# Substitutions in a nanobody against HypA

The target is the hydrogenase maturation factor HypA from Mycolicibacterium parafortuitum. The site combines a helical face, including the target's S9, A13 and H17, with a strand running from D100 to R104 and the loop residue R99 just before it.

Target sequence: MHEMAITLSVVDAVCEHAAGRRVHEVRLEVGALCAVVPDSMQFCFELATEGTAAAGARLDIDVRPGTGHCRTCGDDFVLADLILLCRCGSADIEVTAGRDILIRSMEVS

Starting nanobody: QVQLVESGGGLVQVGGSLRLSCVVSGSLSVLLNVGWYRQAPGKRREMVADINLLLGTNYAGSVKGRFTISRDNAKKTSYLQMNNVKPEDTGVYYCRLLLFGEYWGQGTQVTVSS

This is the structural model for those sequences.
């Protein structure tokens, strides 16, 4: 399950950064091209945080759109999926956004 | 503080191979998003390869089939194996980490000679 594997890694990073403090909220930025289902990640987060400093913490997921840049024609466009193909027919595409998972911030005490 | 240090660059002949390393140090041990970028003189920095936990590995079209990105989380290290190098692969290669922000190394020079 992709969501659980990612969520476990996120929780590990959160708990390490918290350094013993209690975590109340995690703000996560997820690229749309990661194909993560937010509701599934919410469920996985609840399970993965059990028994940790982040147990009971709220998870706020902000999904960021995918974007690409064609190196052939210079066009910039929105990527709805991982099909890296420009309108001009080129497959020489740089994905410029939407492939990353970032812990934007967290609330601790 | 998180620091990224690239190594393994140098002079390599056309058709040759080179392995770059990026060691991540600091308070965090988890590599969520690691990537390699390059910049040739007078050109913009471009993505070469990256790894994330969901999508696996991704490559620029110009290097697909020739370069391989990997990581060793125990050593907090990412590798870029460069095979069958071409003159257009010449440039400064940078490691990039996304975690609680964007982190870059200082870069390692790769020069492909004929």
């Amino acid at each position: 399950m992709h969501e659980m594997a990612i969520t476990l890694s996120v929780v590990d990073a959160v708990c390490e950064h918290a350094a013993g403090r209690r975590v109340h909220e995690v703000r996560l930025e997820v690229g749309a091209l990661c194909a993560v289902v937010p509701d599934s990640m919410q469920f996985c987060f609840e399970l993965a945080t059990e028994g940790t400093a982040a147990a009971g913490a709220r998870l706020d997921i902000d999904v960021r759109p995918g974007t690409g840049h064609c190196r052939t024609c210079g066009d910039d466009f929105v990527l709805a999926d991982l099909i890296l193909l420009c309108r001009c027919g080129s497959a020489d595409i740089e994905v410029t956004a939407g492939r990353d998972i970032l812990i934007r911030s967290m609330e601790v005490s | 503080q998180v620091q990224l240090v690239e190594s393994g660059g140098g002079l390599v002949q056309v058709g040759g191979s080179l392995r770059l390393s990026c060691v991540v140090s600091g308070s965090l041990s988890v590599l969520l998003n690691v990537g390699w970028y390059r910049q040739a003189p007078g050109k913009r920095r471009e993505m070469v390869a990256d790894i994330n936990l969901l999508l696996g590995t991704n490559y620029a079209g110009s290097v697909k089939g020739r370069f391989t990105i990997s990581r060793d989380n125990a050593k907090k290290t990412s590798y870029l194996q460069m095979n069958n190098v071409k003159p257009e692969d010449t440039g400064v290669y940078y490691c990039r980490l996304l975690l609680f922000g964007e982190y870059w190394g200082q870069g390692t020079q790769v020069t492909v000679s004929s």

Residues are numbered sequentially along each chain, without an antibody numbering scheme. Every structure and effect on binding here is computed, and none is measured. Each trial modifies the reference, meaning the best design so far. The first reference is the starting nanobody, which has no reliable predicted position on HypA.

## 1. L55S and F100W

Would a variant with L55S in CDR2 and F100W in CDR3 bind less well than the reference? No, it is predicted to bind about as well. Neither design settles into a dependable pose, so there are no contacts to compare, and both substitutions are dropped.

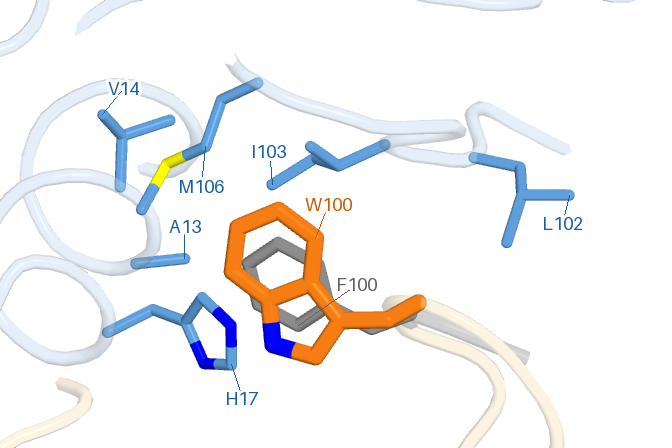
F100W near the target's A13, V14, H17 and I103, with the old side chain gray, the new one orange and target residues blue. In every panel, a dashed line is a polar contact in that particular model; only those that persist from model to model count as bonds in the text.

## 2. L99I

Is L99I, in CDR3, neutral for binding? Yes, the prediction is essentially unchanged. Moving the side chain's branch closer to the backbone leaves the nanobody's placement uncertain, and the starting design remains the reference.

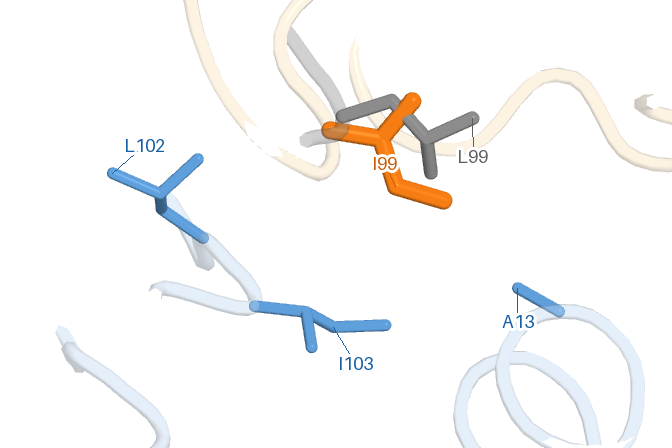
L99I with the target's A13, L102 and I103.

## 3. G56S and L99I

Does combining G56S in CDR2 with L99I compromise binding? It does not; predicted binding is far stronger, and both substitutions enter the reference.

A defined pose now emerges. The binder's S56 hydrogen-bonds to the target's R99 through both its backbone and the hydroxyl that glycine lacked. The binder's I99 makes a backbone-to-backbone hydrogen bond with the target's I103, as paired strands do. Since L99I alone changed little, G56S appears necessary for the gain, though it may not be sufficient.

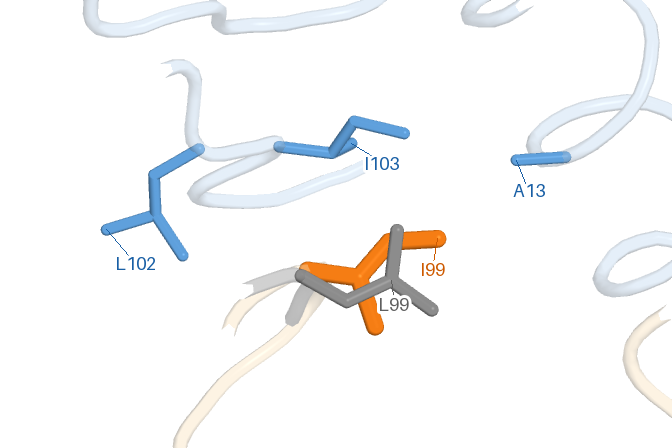
L99I, one of the two substitutions, beside the target's A13, L102 and I103.

## 4. F100Y

Is it true that F100Y would impair recognition of HypA? True, predicted recognition is weaker, so phenylalanine stays.

The binder's F100 rests against the target's A13, H17 and I103, whereas tyrosine keeps only the last two. CDR1 also rearranges, with the binder's S29 trading hydrogen bonds to the target's E16 for one to D12. The added hydroxyl probably makes the ring too long or too polar for this largely hydrophobic spot.

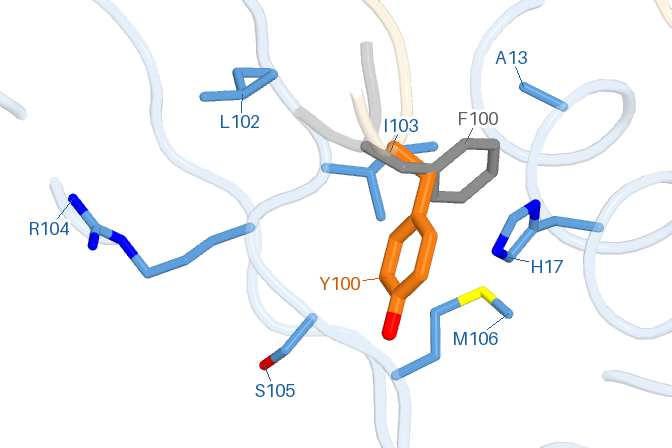
F100Y among the target's A13, H17, I103 and M106.

## 5. N52H

If the reference acquires N52H in CDR2, which way does binding move? Sharply downward, according to the prediction, and the substitution is discarded.

The binder's N52 hydrogen-bonds to the backbone of the target's R99. With histidine, the complex no longer has a reliable pose. A bulkier ring likely cannot reproduce the small amide's geometry so close to the target's main chain.

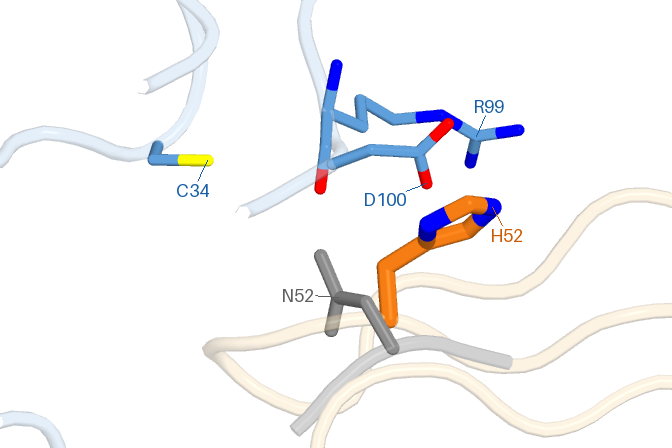
N52H near the target's C34, R99 and D100.

## 6. L32F

Does L32F, in CDR1, make the nanobody bind better? Yes, predicted binding rises greatly, and this variant becomes the reference.

Leucine only grazes the target's S9 and I101. Phenylalanine lies against S9, V10, A13, I101 and I103, apparently filling a hydrophobic space between helix and strand. The binder's N33 also gains a hydrogen bond to the target's D100, and its F100 reaches the target's M106.

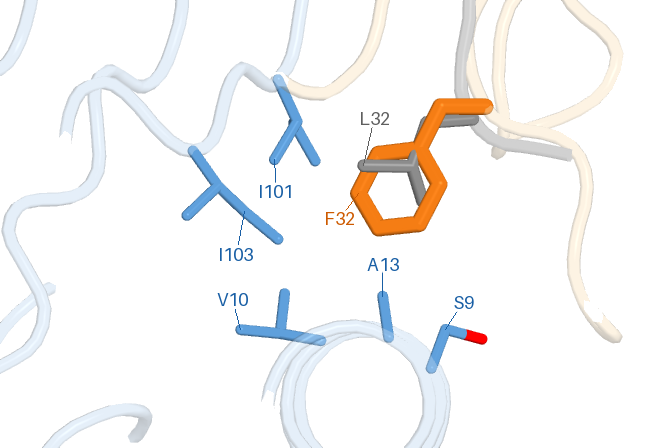
L32F with the target's S9, V10, A13, I101 and I103.

## 7. L54P

Would the CDR2 variant L54P bind less well than the reference? Yes, the modelled binding is much weaker, and leucine is retained.

The binder's L54 covers the target's H2, I6 and C34, while proline reaches only H2. CDR1 loses contacts too, including that of the binder's F32 with the target's I101. Proline's short, rigid ring probably uncovers this patch and may distort the loop.

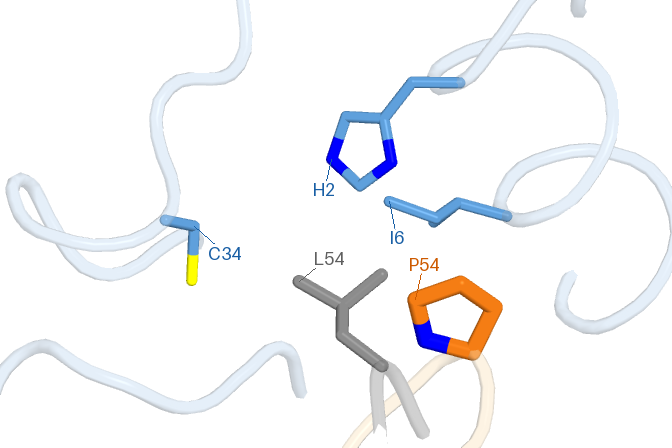
L54P beside the target's H2, I6 and C34.

## 8. L98R

Is L98R, in CDR3, a neutral change? Yes, it is predicted to be neutral and is not adopted.

Leucine sits against the target's D100 and L102. Arginine keeps the L102 contact and forms a salt bridge with D100, while the binder's N33 loses its hydrogen bond to that aspartate. One polar interaction may simply replace another.

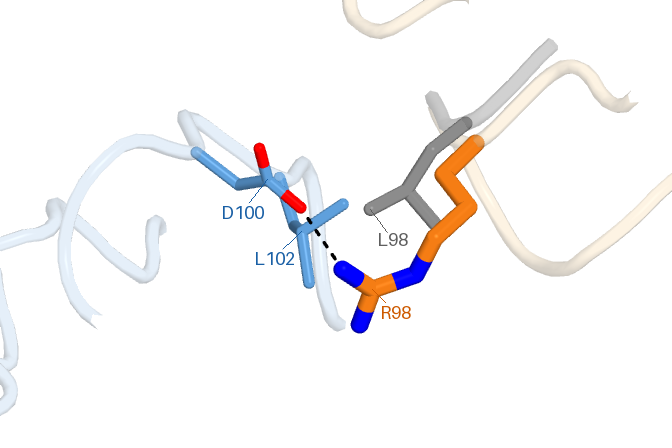
L98R with the target's D100 and L102.

## 9. Y59A

Does Y59A, at the end of CDR2, compromise binding? No, predicted binding is intact, and the reference stands. Tyrosine and alanine alike only brush the target's R71, which suggests that the ring contributes little to the interface.

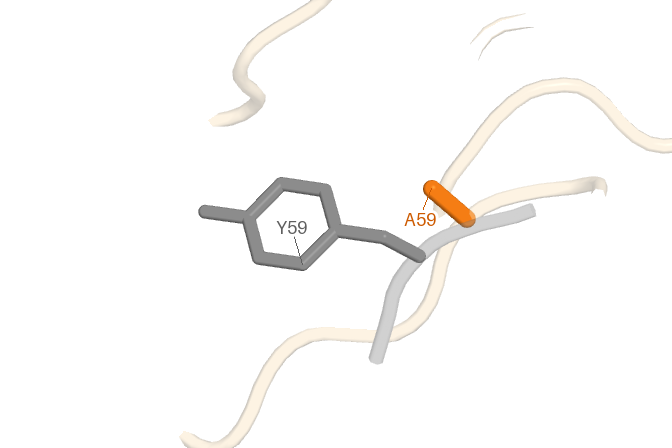
Y59A, with no target residue close enough to be drawn.

## 10. F100W

Is it fair to say that F100W would impair recognition by the current reference? It is; predicted recognition falls steeply, so F100 remains.

Tryptophan keeps the target's A13, H17 and I103 and adds V14, but loses M106. Together with the tyrosine result, this suggests a space sized for phenylalanine. The same substitution in trial 1 had no established pose to disturb.

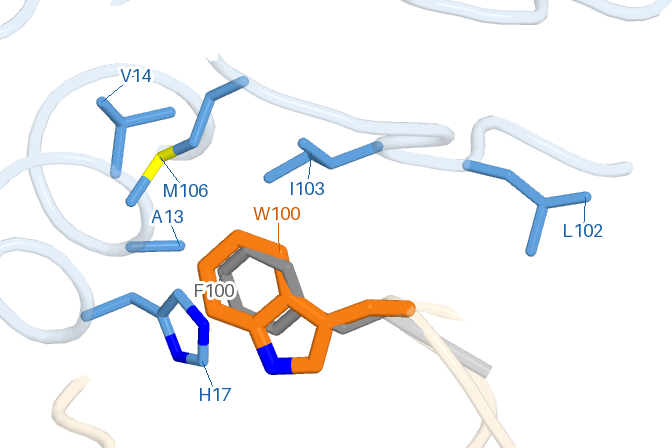
F100W among the target's A13, V14, H17, I103 and M106.

## 11. I99L

Suppose the reference takes I99L, restoring the original residue: where does binding go? Far downward in the prediction, so isoleucine is kept.

Leucine preserves the backbone hydrogen bond to the target's I103 and even adds packing there, although the binder's V30 leaves the target's S9. These contacts hardly explain so large a drop. Isoleucine favors an extended backbone and may steady the strand pairing, a benefit that did not show in trial 2, before S56 was present.

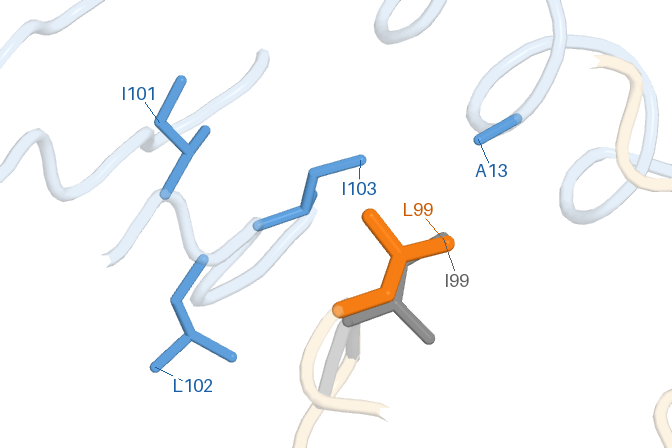
I99L near the target's A13, I101, L102 and I103.

## 12. V30T

Does V30T, in CDR1, improve binding? No, computed binding stays about the same, and valine stays too. Threonine is similar in shape but more polar, and its contact with the target's S9 is lighter than valine's. That packing seems to be a minor contribution.

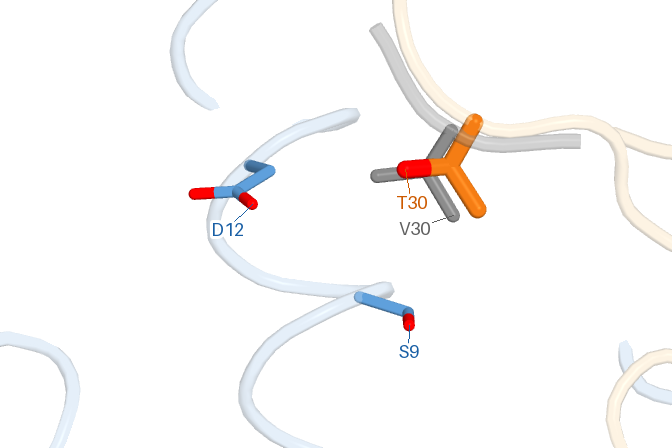
V30T beside the target's S9 and D12.

## 13. N58I

Would N58I, in CDR2, leave the nanobody binding less well? No, it is expected to bind about as well, and the reference is unchanged.

Isoleucine gives up asparagine's hydrogen bond to the backbone of the target's V95 but still leans on the target's R99. Elsewhere, the binder's L53 gains the target's I101, while its F100 loses the target's M106. The V95 bond appears dispensable, or else its loss is offset.

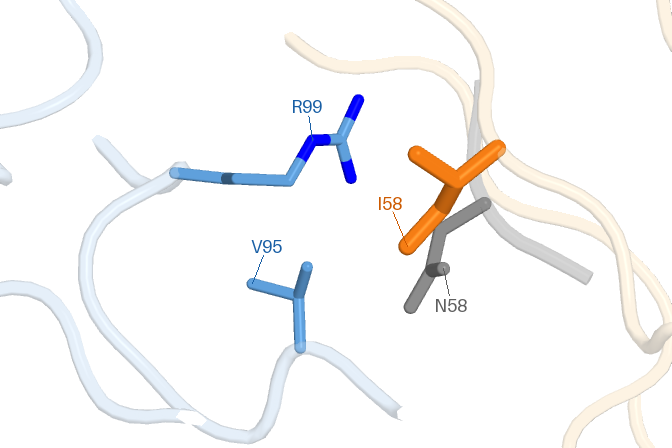
N58I with the target's V95 and R99.

## 14. F32W

Is F32W neutral as far as binding goes? No, it is predicted to be detrimental, and F32 is retained.

Tryptophan touches the same target residues as phenylalanine, but the binder's neighboring V30 and N33 lose their respective contact with the target's S9 and hydrogen bond to D100. Leucine seems too small for this space, and tryptophan large enough to crowd it.

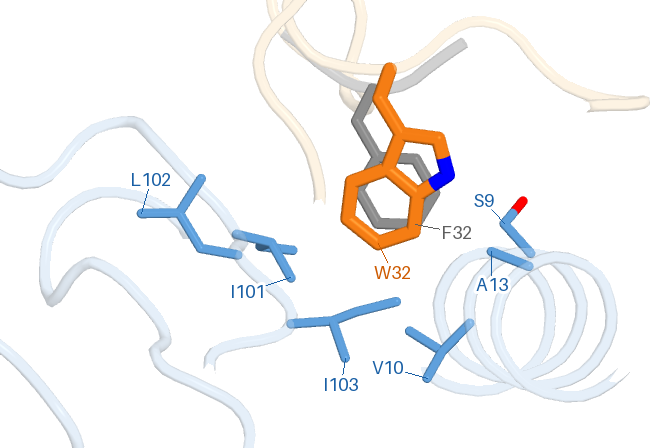
F32W among the target's S9, V10, A13, I101 and I103.

## 15. L55G

Does L55G, in CDR2, compromise binding? It does not; it strengthens predicted binding and joins the reference.

Neither residue makes lasting contact with HypA, so the effect is presumably indirect. The binder's L53 gains packing on the target's I101, while its F32 loses that contact and its N33 loses the hydrogen bond to the target's D100. Glycine may let the loop turn more comfortably, but the contacts do not establish a cause.

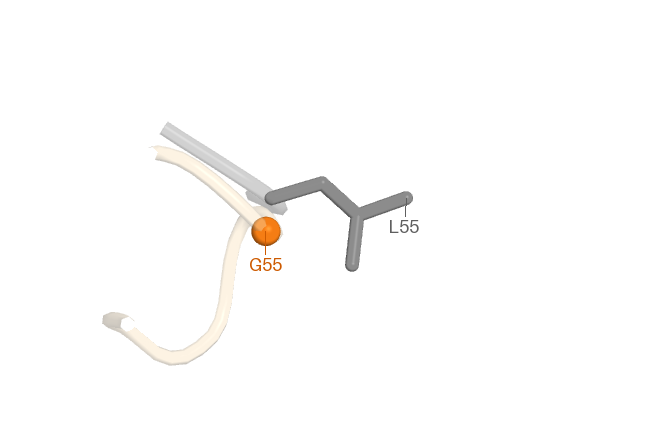
L55G, with no target residue near enough to be shown.

## 16. L28I

Is it true that L28I, in CDR1, would impair recognition? Not true; predicted recognition holds steady, and the reference keeps leucine.

Leucine skims the target's A13 and E16, and isoleucine only E16. The binder's F32 regains the target's I101, and its N58 loses the bond to the target's V95. Position 28 looks too peripheral for this swap to matter.

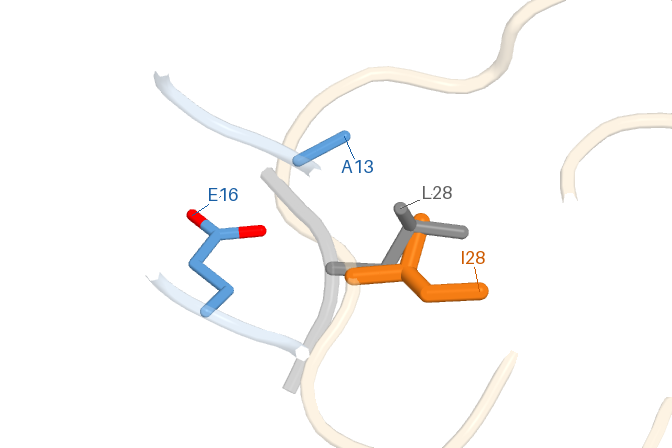
L28I beside the target's A13 and E16.

## 17. N33D

If the reference acquires N33D in CDR1, which direction does binding take? Downward, by the prediction, so asparagine remains.

The binder's N33 lies against the target's D100 and hydrogen-bonds to the backbone of I101. Aspartate loses that bond and puts a negative charge next to D100. Repulsion and the missing hydrogen-bond donor probably both contribute.

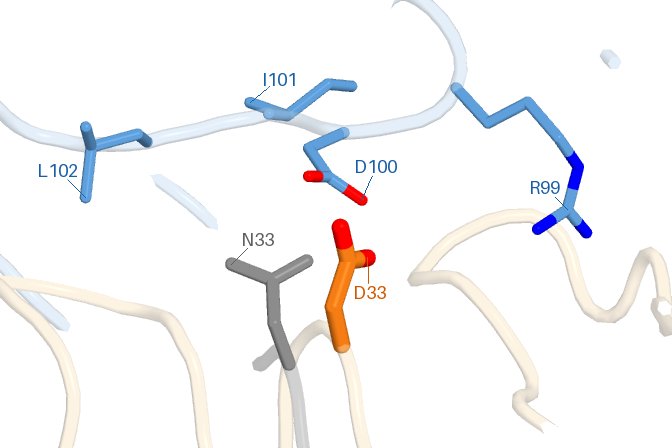
N33D near the target's R99, D100, I101 and L102.

## 18. L28I and L98R

Do L28I and L98R together make the nanobody bind better? No, predicted binding is about the same, and neither is carried forward.

The binder's R98 again forms a salt bridge with the target's D100 and packs against L102, while its I28 just reaches the target's E16. Each substitution was neutral alone, and pairing them reveals no hidden benefit.

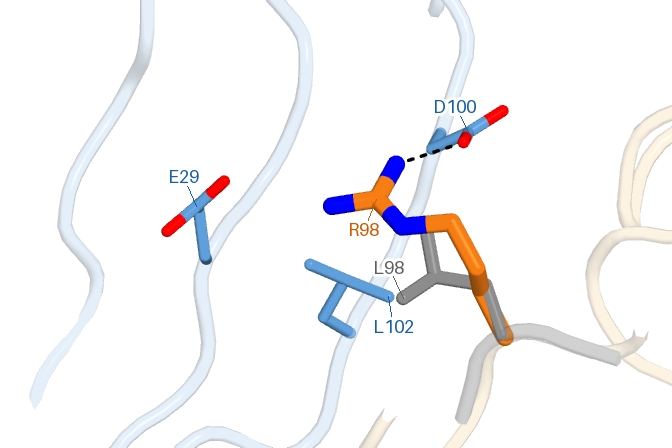
L98R, one of the two substitutions, with the target's E29, D100 and L102.

## The resulting design

The best design carries L32F, L55G, G56S and L99I. It is predicted to bind far better than the starting nanobody, with a well-defined interface.

Final sequence: QVQLVESGGGLVQVGGSLRLSCVVSGSLSVLFNVGWYRQAPGKRREMVADINLLGSTNYAGSVKGRFTISRDNAKKTSYLQMNNVKPEDTGVYYCRLLIFGEYWGQGTQVTVSS

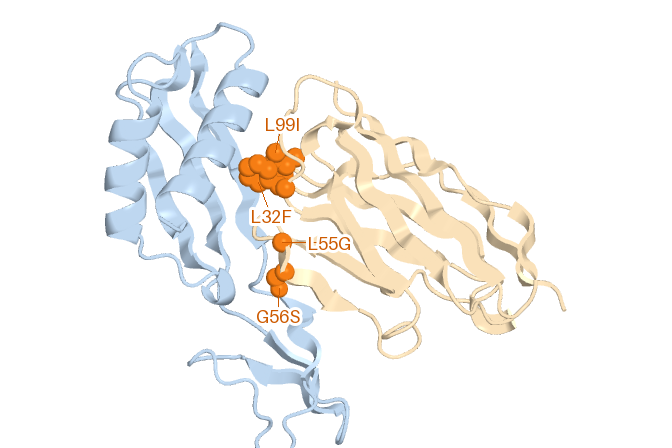
The whole final complex, with HypA pale blue, the nanobody pale orange and side chains that differ from the start as orange spheres.

## What does HypA want from a binder?

The predictions favor closely fitted hydrophobic side chains on the helical face. Phenylalanine suits binder position 32, against the target's S9, V10 and A13, and position 100, against A13, H17, I103 and M106. Leucine at binder position 54 covers the target's H2, I6 and C34.

Along the target's R99 to I103, they favor small polar residues and backbone pairing. The binder's N52 and S56 hydrogen-bond to the target's R99, which also forms a salt bridge with the binder's D50. The binder's N33 and I99 bond to the backbone of the target's I101 and I103, respectively. Isoleucine is strongly preferred to leucine at binder position 99 once the pose is established, and glycine to leucine at 55, apparently indirectly.

On the binder, the predictions argue against rings larger than phenylalanine at 32 or 100, histidine at 52, proline at 54 and a negative charge at 33. Positions 28, 30, 58, 59 and 98 tolerate the substitutions tried, but none brings a predicted gain, even with a new salt bridge.